Designing a minibinder against a Bacillota NADH-flavin reductase

This site on NADH-flavin reductase from Bacillota poses a twofold chemical problem: it presents a strand whose backbone offers hydrogen bonds, flanked by helices rich in nonpolar side chains, with charged residues around the rim. The starting minibinder, 63 residues long, pairs its second strand with that target strand and lays its two helices against the surfaces nearby.

Every structure and outcome here is computed, and none rests on a measurement.

Target sequence: MTPETVNIIPDAANHLAKILQGLEIRLLVVGGAGSLFVNAEHTQTVADVTPFPDEVMPVLNAHQKALNDLREYDDVKWTYISPAADFQADGERTGKYTLGGEELILNGQGESVISYADYAIAVIDEIESGSHIKERISVVGE

Starting binder: QKFKPFFYPLSEEDIAEIQKHIVIVAHGGFAIIAVPENNEELEEEYKEAEDILVEFFKRYINQ

Each trial makes one replacement in the binder and is compared with the running best, initially the starting design.

Trial 1. What does Ala31Leu do in the second strand? Prediction: The modelled interaction gets stronger, and Leu31 is carried forward. Both residues touch target Val30 and form a backbone hydrogen bond with it. The partner is unchanged, so the gain may come from leucine filling the nonpolar space beside it more fully.

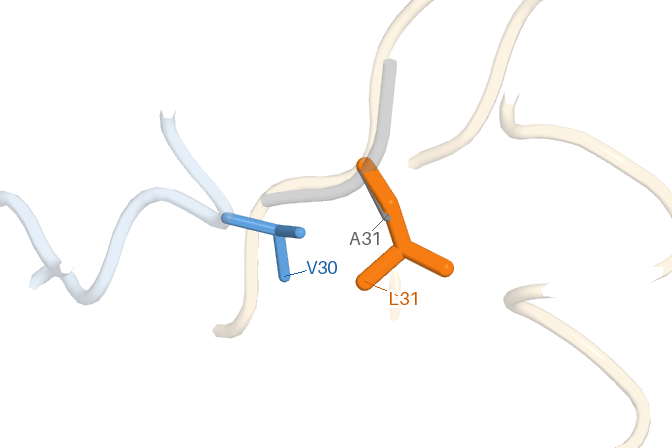
Ala31Leu beside target Val30, with the old side chain in gray, the new one in orange and the target in blue. Here and below, any dashes link polar atoms that lie close in one sampled model; the text counts only contacts that most of the models share.

Trial 2. How does Val35Thr, farther along that strand, fare? Prediction: It gives a poorer predicted binder, so Val35 stays. Valine rests against target Ile127 and pairs with the backbone of target Arg26, whereas threonine holds no lasting contact. The hydrogen bond between binder Leu31 and target Val30 also disappears. The two side chains are similar in size, which suggests that a hydroxyl is unwelcome here.

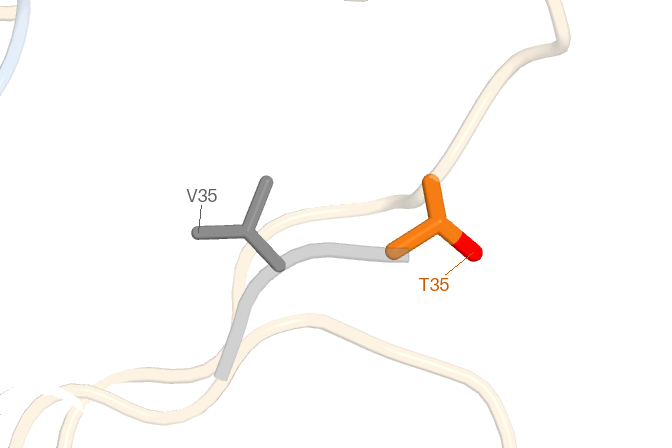
Val35Thr, with the old binder superimposed on the new pose and no target residue near enough to draw.

Trial 3. What follows from Glu43Met in the second helix? Prediction: The replacement is predicted to be neutral and is not kept. Glutamate lies against the similarly charged target Glu128, while methionine only grazes target Ile127. Removing the apparent repulsion brings no clear gain, so it may cost little to begin with.

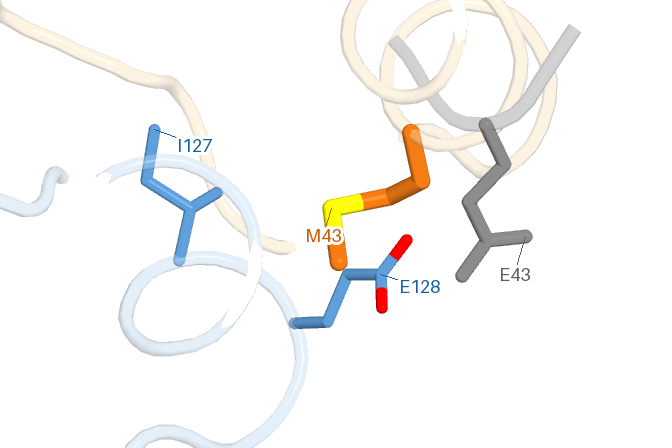
Glu43Met near target Ile127 and Glu128, with the old binder overlaid on the new pose.

Trial 4. What is the effect of Ile33Leu in the second strand? Prediction: The modelled interaction is about the same, and Ile33 remains. Either residue makes the backbone hydrogen bond to target Leu28. These equally sized nonpolar side chains appear interchangeable despite their different branching.

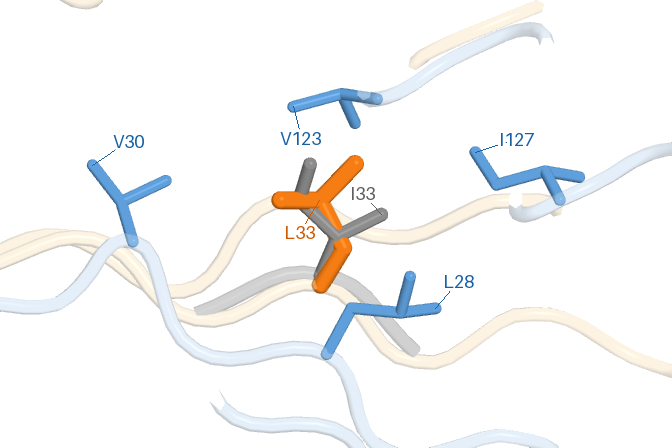
Ile33Leu among target Leu28, Val30, Val123 and Ile127.

Trial 5. How does the design respond to Ala49Leu in the second helix? Prediction: The predicted effect is positive, and Leu49 joins the running best. Alanine already touches target Ile124, and leucine probably covers more of that nonpolar side chain. Distant contacts also change, with binder Leu10 reaching target Leu16 and binder Tyr8 losing its hydrogen bond to target His15, so the cause may not be purely local.

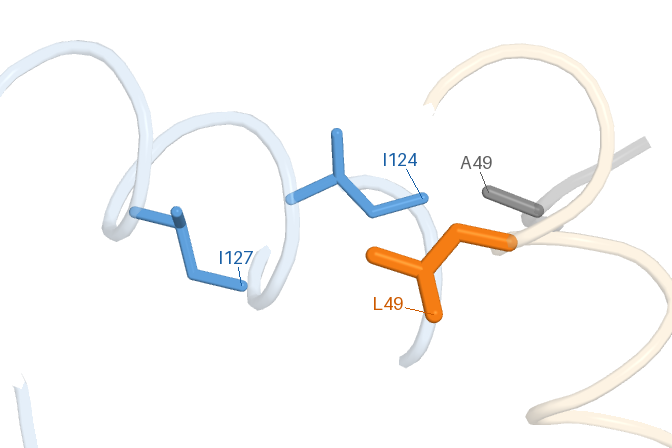
Ala49Leu next to target Ile124 and Ile127.

Trial 6. What about Gly28Gln, in the loop between the strands? Prediction: It is predicted to be beneficial, and Gln28 is retained. Glycine scarcely reaches target Met1, but glutamine settles against it. Binder Tyr8 and Phe30 also gain contact with target Ile8, and binder Ile32 with target Ala12. The added side chain may help seat this whole region.

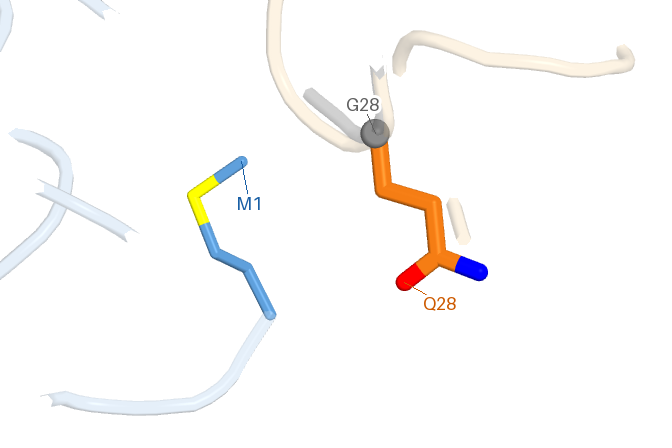
Gly28Gln beside target Met1.

Trial 7. What happens with Ala34Ser in the second strand? Prediction: The modelled interaction gets much weaker, and Ala34 stays. Alanine lightly brushes target Ile25 and Arg26. Serine has no stable contact, the binder shifts, and binder Leu10 and Ile18 leave target Leu16 and Ile25, respectively. Alanine's faint contacts hardly explain so large a loss, but a hydroxyl may be difficult to accommodate in the paired strand.

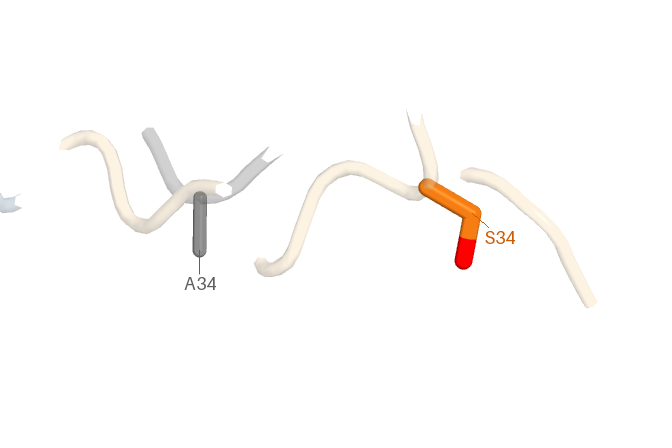
Ala34Ser, with the old binder laid over the new pose and no target residue within drawing range.

Trial 8. What does Leu31Ala, restoring the original strand residue, do now? Prediction: The predicted effect is negative, so Leu31 is kept. Alanine preserves both the contact and the backbone hydrogen bond with target Val30. This agrees with the first trial and suggests that leucine's extra nonpolar bulk adds something beyond the pairing.

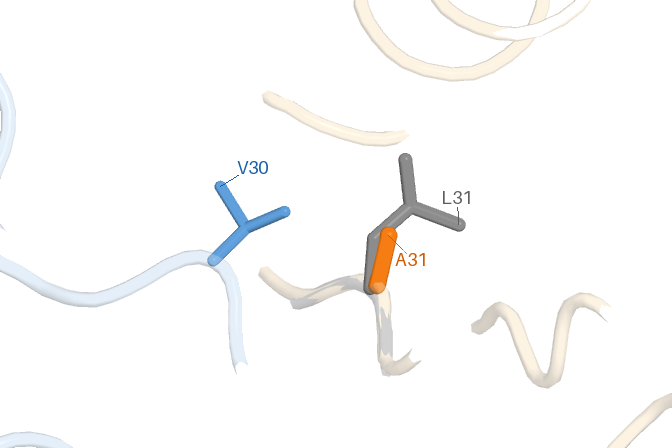
Leu31Ala next to target Val30.

Trial 9. How does Glu50Leu in the second helix compare? Prediction: Predicted binding is essentially unchanged, and Glu50 remains. Glutamate forms a salt bridge with target Arg93 and touches target Ile121. Leucine gives up the bridge but meets target Ala120, Ile121 and Ile124, plausibly an even exchange of charge pairing for nonpolar contact.

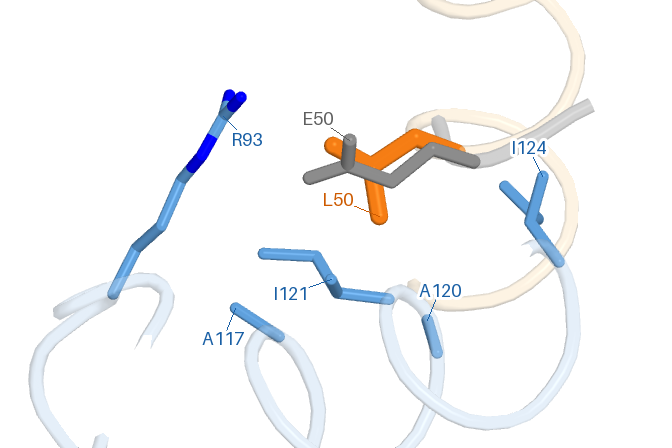
Glu50Leu with target Arg93, Ala117, Ala120, Ile121 and Ile124.

Trial 10. What comes of Phe57Tyr, later in that helix? Prediction: The predicted effect is neutral, leaving Phe57 in place. Both rings sit against target Val30, Tyr116, Tyr119 and Ala120. Binder Ile61 picks up contacts with target Val30 and Phe87, but neither these nor the added hydroxyl yield a net benefit.

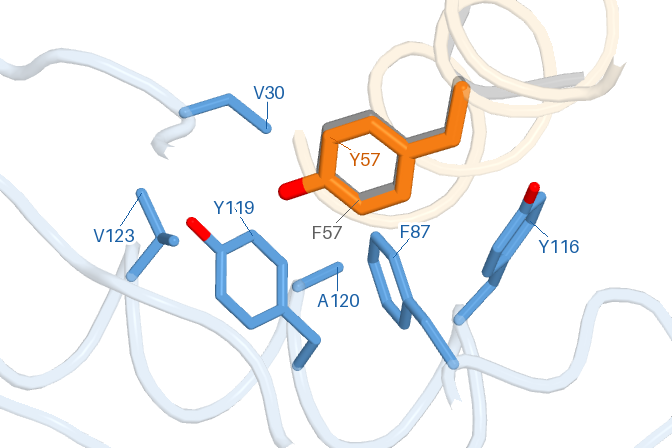
Phe57Tyr among target Val30, Phe87, Tyr116, Tyr119, Ala120 and Val123.

Trial 11. And Lys58Arg, at the next helical position? Prediction: The modelled interaction holds steady, and Lys58 stays. Lysine's salt bridge to target Asp90 gives way to a hydrogen bond from arginine to the backbone of target Ala89. Both touch target Tyr116, and one polar link seems to substitute for the other.

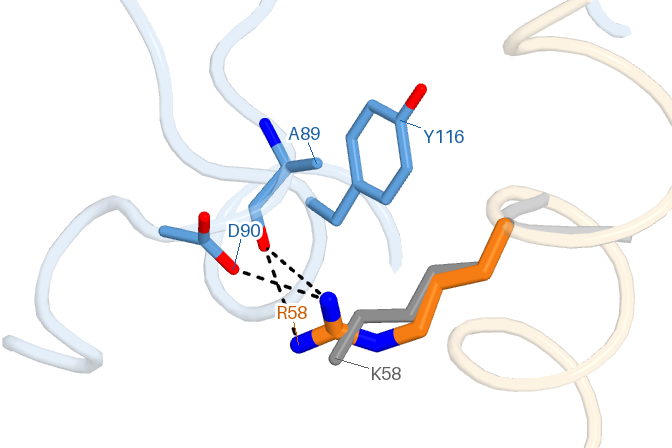
Lys58Arg near target Ala89, Asp90 and Tyr116.

Trial 12. What does Glu50Gln do in the second helix? Prediction: It is predicted to be neutral and is not adopted. Glutamine loses the salt bridge to target Arg93, keeps contact with target Ile121 and adds target Ile124. Binder Asp51 now pairs with that arginine, which may compensate. Together with the leucine result, this suggests that position 50 needs no charge.

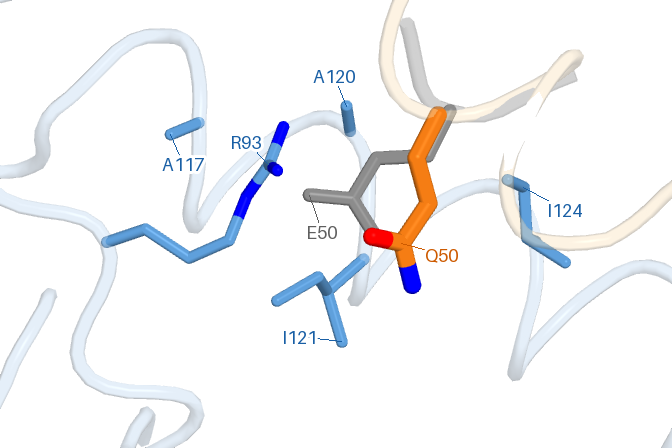
Glu50Gln with target Arg93, Ala117, Ala120, Ile121 and Ile124.

Trial 13. How does Tyr46Leu, earlier in the same helix, fare? Prediction: The result is a comparable predicted binder, and Tyr46 remains. Leucine keeps tyrosine's contact with target Ile127 and adds target Glu128, while binder Leu53 loses touch with target Ile124. An aromatic ring appears optional here.

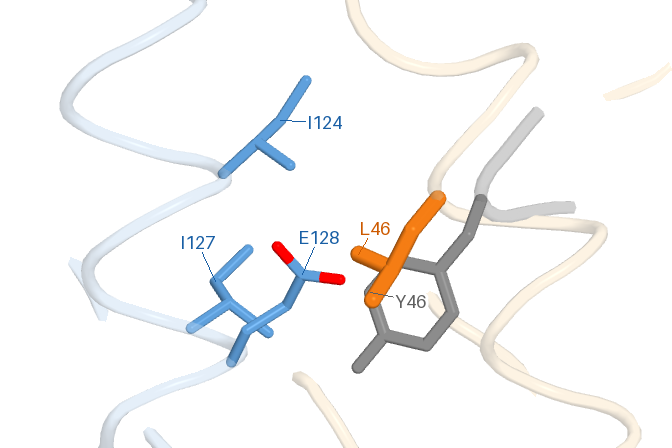
Tyr46Leu beside target Ile124, Ile127 and Glu128.

Trial 14. What is the effect of Leu31Tyr in the second strand? Prediction: This is a far poorer predicted binder, so Leu31 stays. Leucine's contact and backbone hydrogen bond with target Val30 vanish, and tyrosine finds no consistent partner. Binder Gly29 and Phe30 also lose their links to target His63 and Ala12, respectively. Since leucine outperforms both alanine and tyrosine, the space probably suits a medium nonpolar side chain.

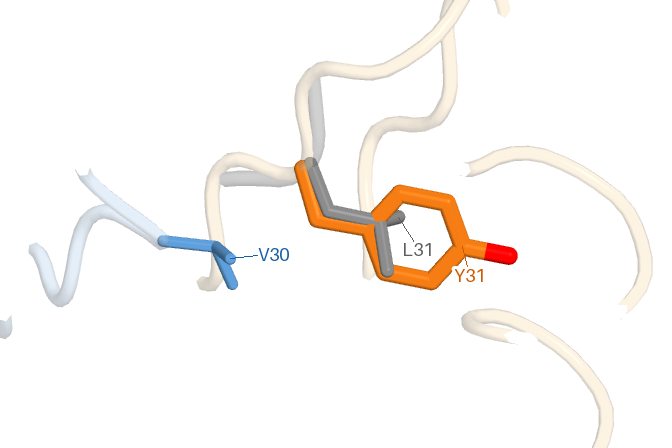
Leu31Tyr near target Val30.

Trial 15. What follows from Gly29Leu in the loop between the strands? Prediction: Modelled binding changes little, and Gly29 is kept. Glycine's backbone hydrogen bond to target His63 is replaced by leucine's contacts with target Met1, Val6 and Ile9. The new nonpolar contacts may just offset the lost bond and changes elsewhere.

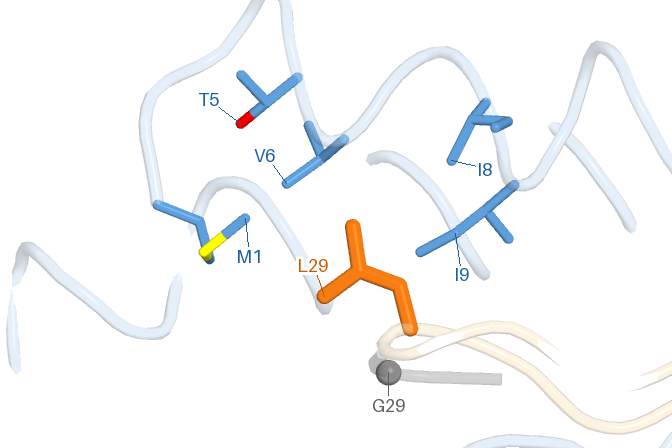
Gly29Leu among target Met1, Thr5, Val6, Ile8 and Ile9.

Trial 16. What happens with Ile33Glu in the second strand? Prediction: It is predicted to be strongly deleterious, and Ile33 remains. The backbone hydrogen bond to target Leu28 is lost, glutamate makes no persistent contact, and the binder moves. Leucine is tolerated here, so the likely cause is the cost of placing a charge in nonpolar surroundings.

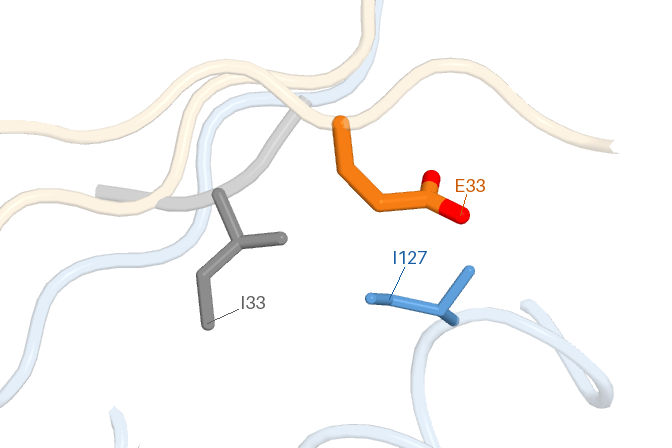
Ile33Glu near target Ile127, with the old binder superimposed on the new pose.

The overall best design is the one from trial 6, carrying Gly28Gln + Ala31Leu + Ala49Leu. It is a far better predicted binder than the start, and its interface is modelled with confidence.

Final binder: QKFKPFFYPLSEEDIAEIQKHIVIVAHQGFLIIAVPENNEELEEEYKELEDILVEFFKRYINQ

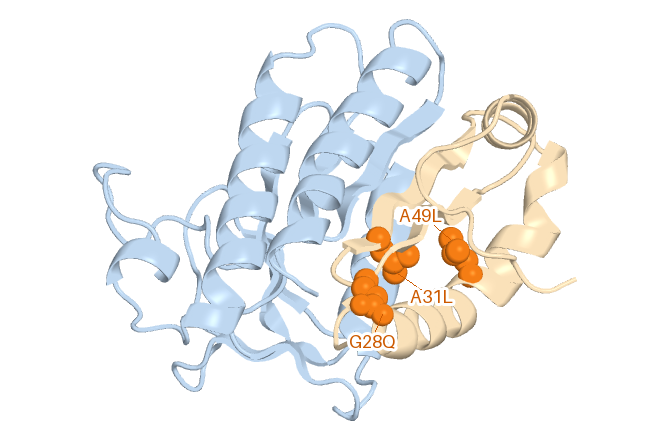
The whole final complex, with the target in pale blue, the binder in pale orange and the side chains of Gly28Gln + Ala31Leu + Ala49Leu as orange spheres.

What does this target want from a binder? The predictions favor a nonpolar strand in which binder positions 31, 33, 35 and the following loop residue 37 pair with the backbone of target Val30, Leu28, Arg26 and Glu24, respectively. Among the binder residues tried, they prefer leucine at 31, isoleucine or leucine at 33, alanine at 34 and valine at 35. Binder Phe30, Ile32 and Leu53 also cover nonpolar target surface, though no trial varies them.

Around that strand, the predictions favor binder Gln28 against target Met1 and binder Leu49 against target Ile124. Either phenylalanine or tyrosine serves at binder position 57, and positions 29, 43, 46, 50 and 58 accept the alternatives tried, with neither tested salt bridge appearing essential. The changes to avoid all lie in the binder's paired strand: alanine or tyrosine at 31, a negative charge at 33, and a hydroxyl at 34 or 35.